# Fitting an antibody to the surface of Prp

The target is the ribosomal-processing cysteine protease Prp from Vagococcus fluvialis: MIKAIFNIDRNLQHLTTDFTYTIMGHANHGEYGHDIVCAAVSALTASISNELIKSVPEELQEVDFTDGFVRVKLKLPNELILKDTFKVNYSIKLFSMLLGNMKQLSNEYPLNVSFQSDVKINLDELIQDE

The starting binder is an antibody Fv: VH: QVQLVQSGAEVKKPGASVKVSCKASGYNFTDHLMHWVRQAPGQGLEYMGWIYPEDGITNYAQKFQGRVTMTRDTSISTVYMEVRRLRSDDTAVYYCATSLPFLAVWGQGTLVTVSS VL: DIVMTQSPSSLSASVGDRVTITCRASQNILSFLHWYQHEPGKAPKLLIYAASNLAGGVTSRFSGSGSGTDFTLTISTLQPEDFATYYCLQQFFSPSTFGGGTKVDIK

The site combines target strands carrying acidic E62 and D64 and hydrophobic V63, F65 and F69 with a helical surface bearing A46, N50 and I53. Numbering is sequential along each chain. All structures and outcomes here are computed predictions, untested by experiment. Each variant is built on, and compared with, the best so far, called the working design.

## The heavy loops and their light-chain neighbours

Heavy Y52 rests against target M24 and F69, and heavy S99 hydrogen-bonds to target D64. Would heavy Y52A with S99R bind less well?

Result: Yes, far less well in the prediction, with no reliable pose. Alanine gives up an aromatic surface, and arginine may be too long, despite its suitable charge.

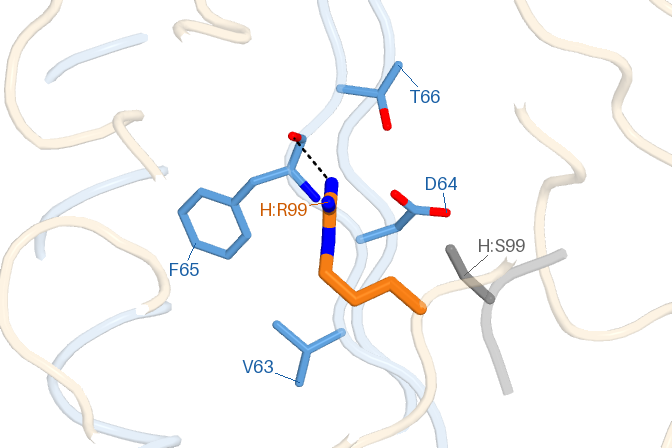
Heavy S99R, with the old side chain gray, the new one orange and target V63, D64, F65 and T66 blue. Only one of the repeated predictions is pictured each time, with dashes for its possible hydrogen bonds; the description keeps to bonds found in a majority of the models.

Heavy W50 meets target T66 and F69, while light F32 covers target N50, I53 and F65. Do heavy W50S and light F32I leave the target bound more firmly?

Result: No, much less firmly as modelled. The antibody finds no clear placement, plausibly because two broad rings are gone.

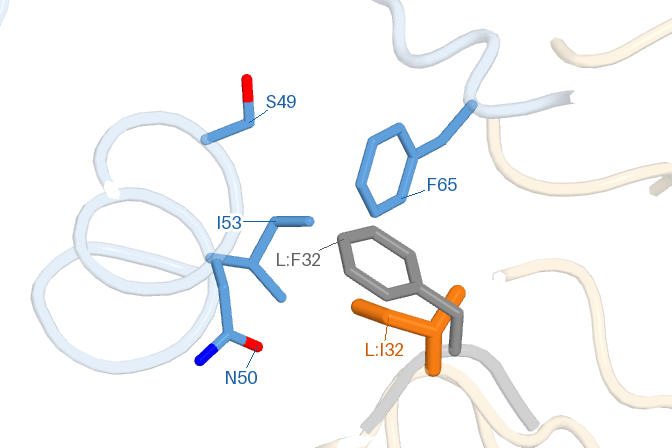
Light F32I beside target N50, I53 and F65.

Heavy F29 has no steady target contact, whereas heavy H32 hydrogen-bonds to target E62 and D64. After heavy F29I and H32Y, does binding go down?

Result: Yes, predicted binding falls sharply, and the pose is uncertain. Tyrosine may fit the acidic pair poorly, or isoleucine may disturb the loop's support.

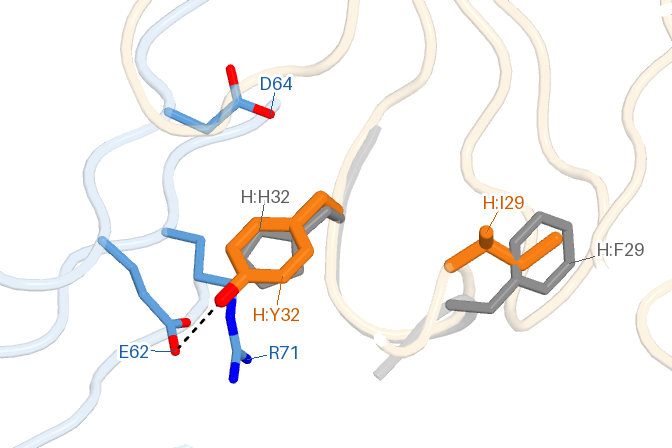
Heavy H32Y and F29I with target E62, D64 and R71.

Heavy L33 touches target D64 and F69, and light F92 touches target A46 and F65. Judge heavy L33F with light F92D: does binding drop?

Result: Yes, computed binding drops steeply, without a dependable pose. Phenylalanine could crowd the strands, while aspartate brings charge to a hydrophobic patch.

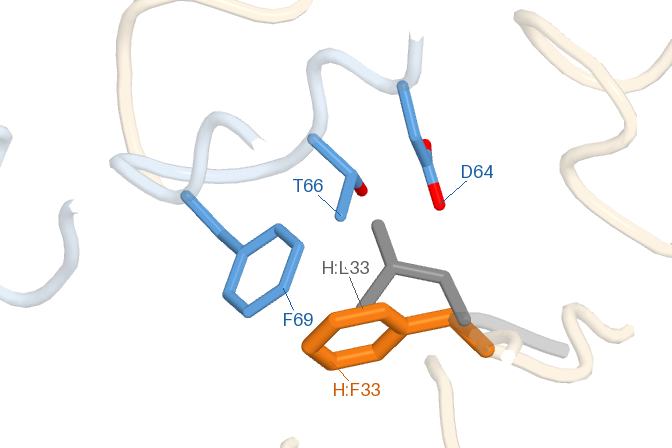
Heavy L33F near target D64, T66 and F69.

Heavy L100 lies against target E62, one of heavy H32's partners. Would heavy H32Y with L100I bind less well?

Result: Yes, predicted binding is far weaker and the placement unresolved. A second loss involving H32Y casts suspicion on tyrosine, though neither variant isolates it.

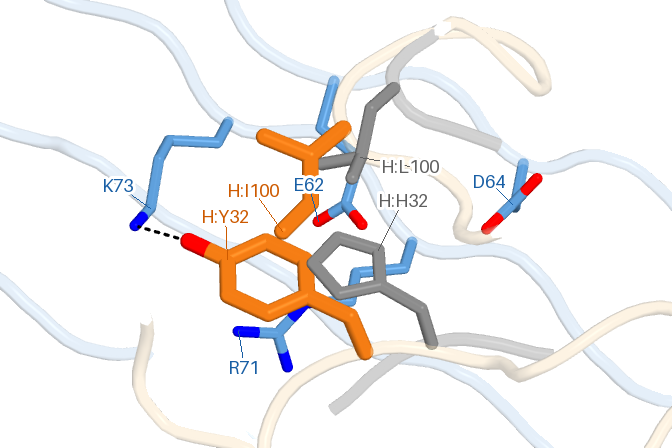
Heavy H32Y and L100I with target E62, D64, R71 and K73.

Heavy D55 only grazes target M24, while heavy S99 bonds to target D64. Do heavy D55S and S99G give a firmer hold?

Result: No, the modelled hold is much looser, with no trustworthy pose. Glycine removes a hydroxyl and adds flexibility, either of which might matter.

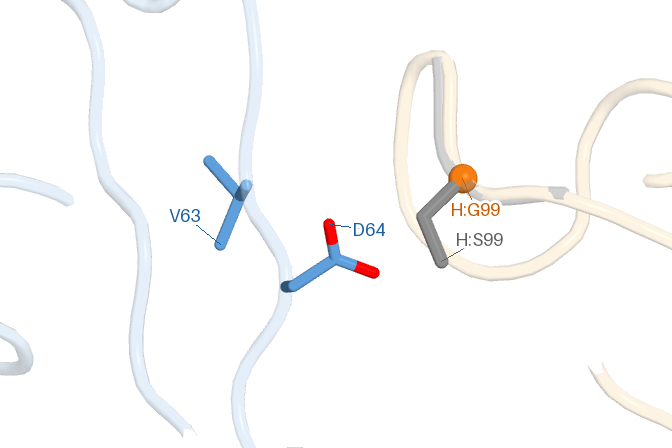
Heavy S99G, laid onto the working design's pose, by target V63 and D64.

Heavy H32 engages target E62 and D64, while light F93 makes no lasting contact. After heavy H32N and light F93I, does binding go down?

Result: No, predicted binding rises greatly, and this becomes the working design. Heavy N32 bonds to target E62, heavy H35 now bonds to target D64, and light I93 brushes target D67. Heavy W50 loses target T66, and light F92 loses target A46. Compact asparagine may let the loop settle against the acids, but either mutation could be responsible.

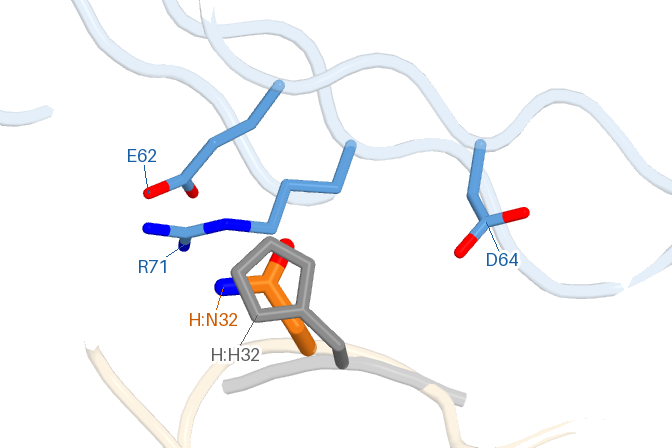
Heavy H32N near target E62, D64 and R71.

## Around the third heavy loop

Heavy P101 sits against target V63, and light S96 has no steady partner on the target. Judge heavy P101Y with light S96Q: does binding drop?

Result: Yes, it is predicted to drop heavily, with no settled pose. Both replacements are bulkier, and losing proline may relax a useful loop shape.

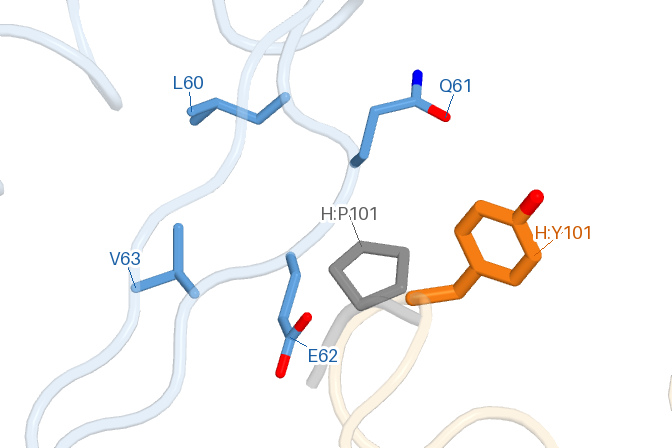
Heavy P101Y beside target L60, Q61, E62 and V63.

Heavy F102 nestles against target I53 and V63, pairing backbones with the latter, and light N53 touches target P57. Would heavy F102I with light N53D bind less well?

Result: Yes, far less well as computed, and the docking is unclear. Isoleucine may not fill the ring's space, and aspartate adds charge near target E58.

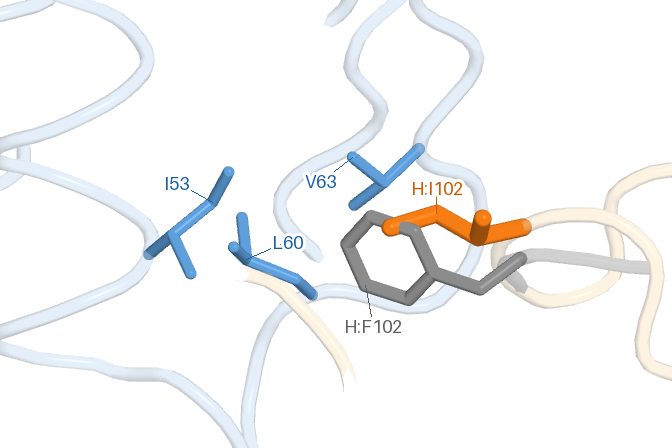
Heavy F102I among target I53, L60 and V63.

## Across the strands and helix

Heavy L33 contacts target D64 and F69. Light Y49, a framework residue, leans on target P57 and bonds to its backbone. Do heavy L33H and light Y49S bind the target more firmly?

Result: No, much less firmly in the prediction. Heavy H33 bonds to target D64 and touches target T66 and F69, while light S49 skims target I53. The pose shifts, adding some contacts but breaking the links from heavy D31, N32 and H35 to target R71, E62 and D64, respectively. The new bonds apparently cannot replace that network.

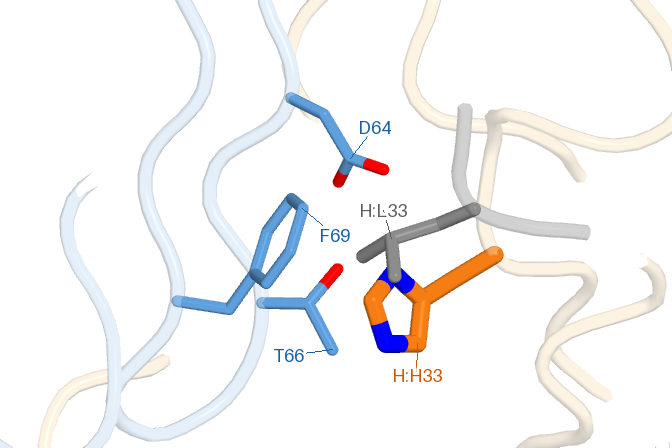
Heavy L33H with target D64, T66 and F69.

Heavy L33 still meets target D64 and F69, and light F92 meets target F65. After heavy L33H and light F92R, does binding go down?

Result: Yes, modelled binding goes far down, leaving no credible pose. Every ring tried at heavy 33 accompanies a loss, suggesting that leucine fits better, although each comes with another mutation.

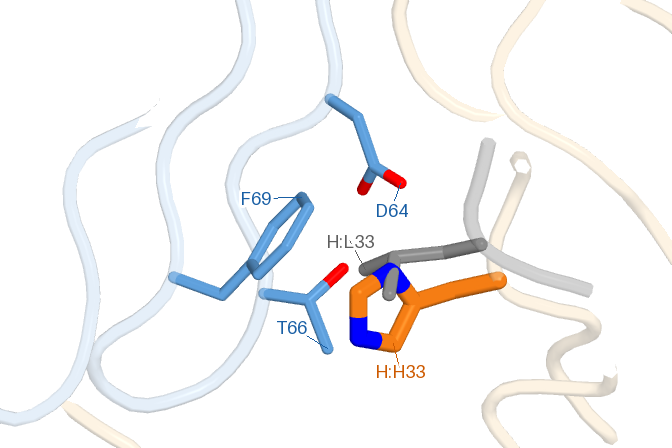
Heavy L33H beside target D64, T66 and F69.

Heavy N32 bonds to target E62, and light F32 spans target N50, I53 and F65. Judge heavy N32D with light F32L: does binding drop?

Result: Yes, predicted binding plunges, and no placement is convincing. Aspartate probably repels the target's acids, and leucine, like isoleucine earlier, lacks the ring's flat face.

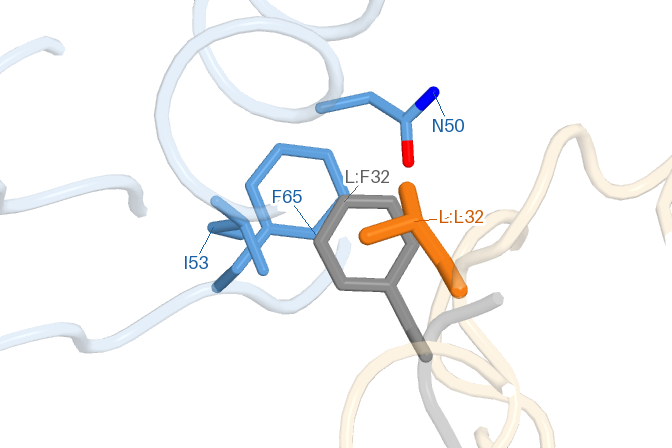
Light F32L by target N50, I53 and F65.

Heavy Y52 covers target M24 and F69, and heavy F102 covers target I53 and V63. Would heavy Y52K with F102Q bind less well?

Result: Yes, computed binding is much weaker and the pose indeterminate. Flexible polar side chains likely suit these hydrophobic patches poorly.

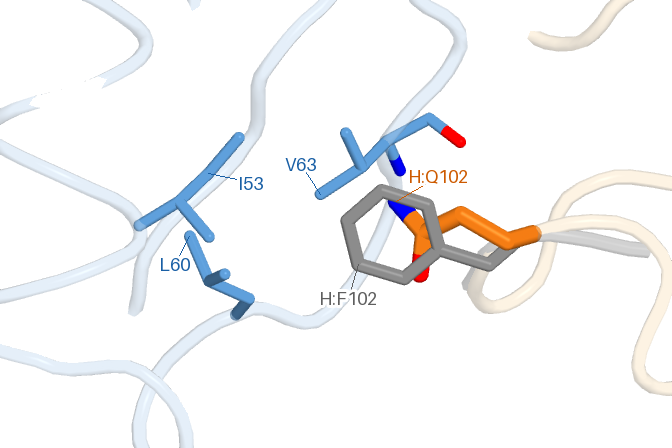
Heavy F102Q, laid onto the working design's pose, with target I53, L60 and V63.

## The third light loop and the rim

Neither light P95 nor light S96 contacts the target consistently. Do light P95G and S96T leave it bound more firmly?

Result: Yes, more firmly as modelled, and both mutations join the working design. Light T96 hydrogen-bonds to target T66, and light G95 grazes target T66 and D67. Heavy W50 regains target T66, while light L30 settles against target A46 and N50. Glycine may free the loop to position threonine, though their effects are not separated.

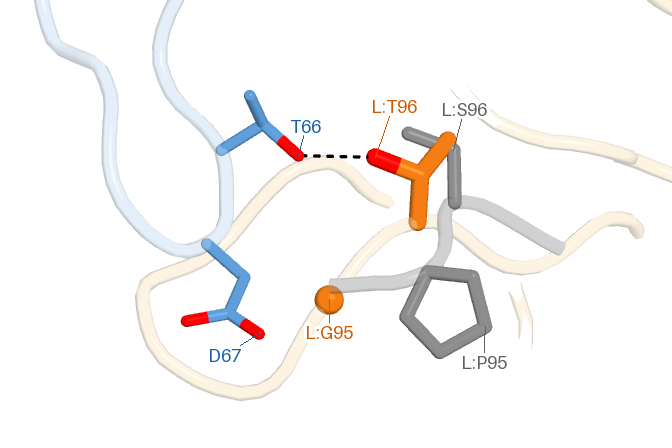
Light S96T and P95G near target T66 and D67.

Heavy I57 scarcely reaches target M24, while light Y49 holds target P57. After heavy I57P and light Y49G, does binding go down?

Result: No, predicted binding stays about level, and the working design is unchanged. Neither new residue keeps a steady contact. Heavy F102 gains target L60, while heavy N32 stops packing against target E62 and light F92 loses a backbone bond to target D67. Light Y49 looks dispensable here, which points toward heavy L33H in their earlier shared loss.

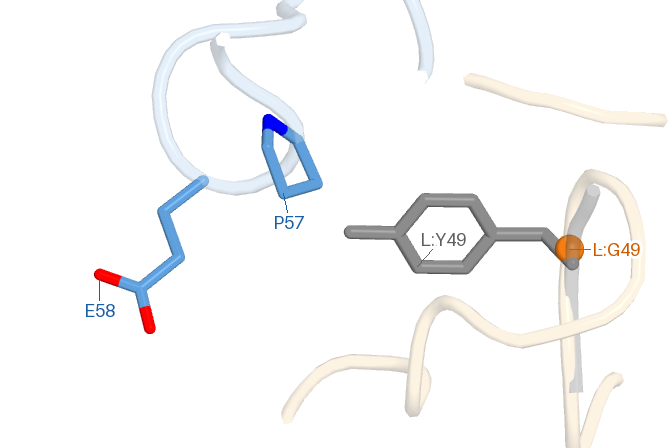
Light Y49G with target P57 and E58.

Heavy D31 forms a salt bridge with target R71. Light F92 touches target A46 and F65 and pairs backbones with target D67. Judge heavy D31S with light F92N: does binding drop?

Result: No, computed binding holds roughly steady, and neither mutation is kept. Heavy S31 retains a backbone bond to target R71, and light N92 pairs backbones with target F65 and D67, though light S31 loses a bond to target N50. Backbone bonding may offset the missing side-chain contacts.

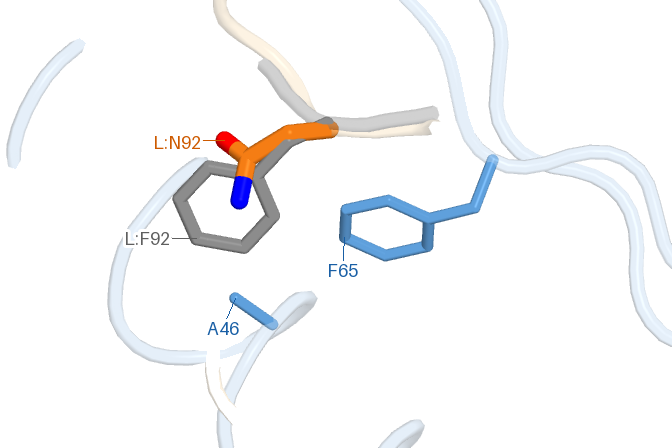
Light F92N beside target A46 and F65.

Heavy N32 bonds to target E62, and light I93 now rests on target S42 and F65. Would restoring the originals, with heavy N32H and light I93F, bind less well?

Result: Yes, far less well in the prediction. Heavy H32 still bonds to target E62, and light F93 even adds target A46. Heavy L33 gains a backbone bond to target D64, while heavy S99 loses one to target V63. These contacts do not readily explain so large a loss.

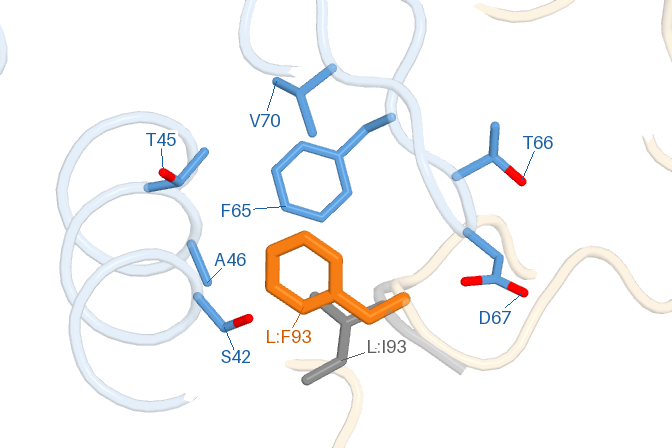
Light I93F with nearby target residues, including S42, A46 and F65.

## What Prp wants from a binder

The best design carries heavy H32N and light F93I, P95G and S96T. It is predicted to bind far better than the start, with a confidently modelled interface: VH: QVQLVQSGAEVKKPGASVKVSCKASGYNFTDNLMHWVRQAPGQGLEYMGWIYPEDGITNYAQKFQGRVTMTRDTSISTVYMEVRRLRSDDTAVYYCATSLPFLAVWGQGTLVTVSS VL: DIVMTQSPSSLSASVGDRVTITCRASQNILSFLHWYQHEPGKAPKLLIYAASNLAGGVTSRFSGSGSGTDFTLTISTLQPEDFATYYCLQQFISGTTFGGGTKVDIK

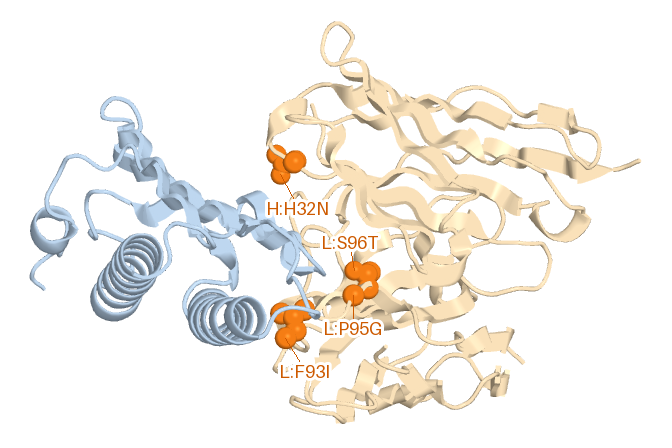
The final complex, with the target pale blue, the binder pale orange and side chains that differ from the start as orange spheres.

Against target E62 and D64, the predictions favor neutral hydrogen-bonding groups, as in heavy N32, H35 and S99, with leucine at heavy 33 and proline at heavy 101 alongside. They favor aromatic cover for the hydrophobic patches: heavy W50 and Y52 over target F69, heavy F102 over target I53 and V63, and light F32 over target I53 and F65. Near target F65 through D67, they favor light I93 and the light G95 and T96 pair.

Heavy 31 and 57 and light 49 appear more forgiving, and light 92 accepts neutral asparagine. The predictions disfavor variants that strip the central aromatics, put rings at heavy 32 or 33, or place an acid at heavy 32 or either charge at light 92. Because every variant changes two residues, these single-position preferences remain inferences.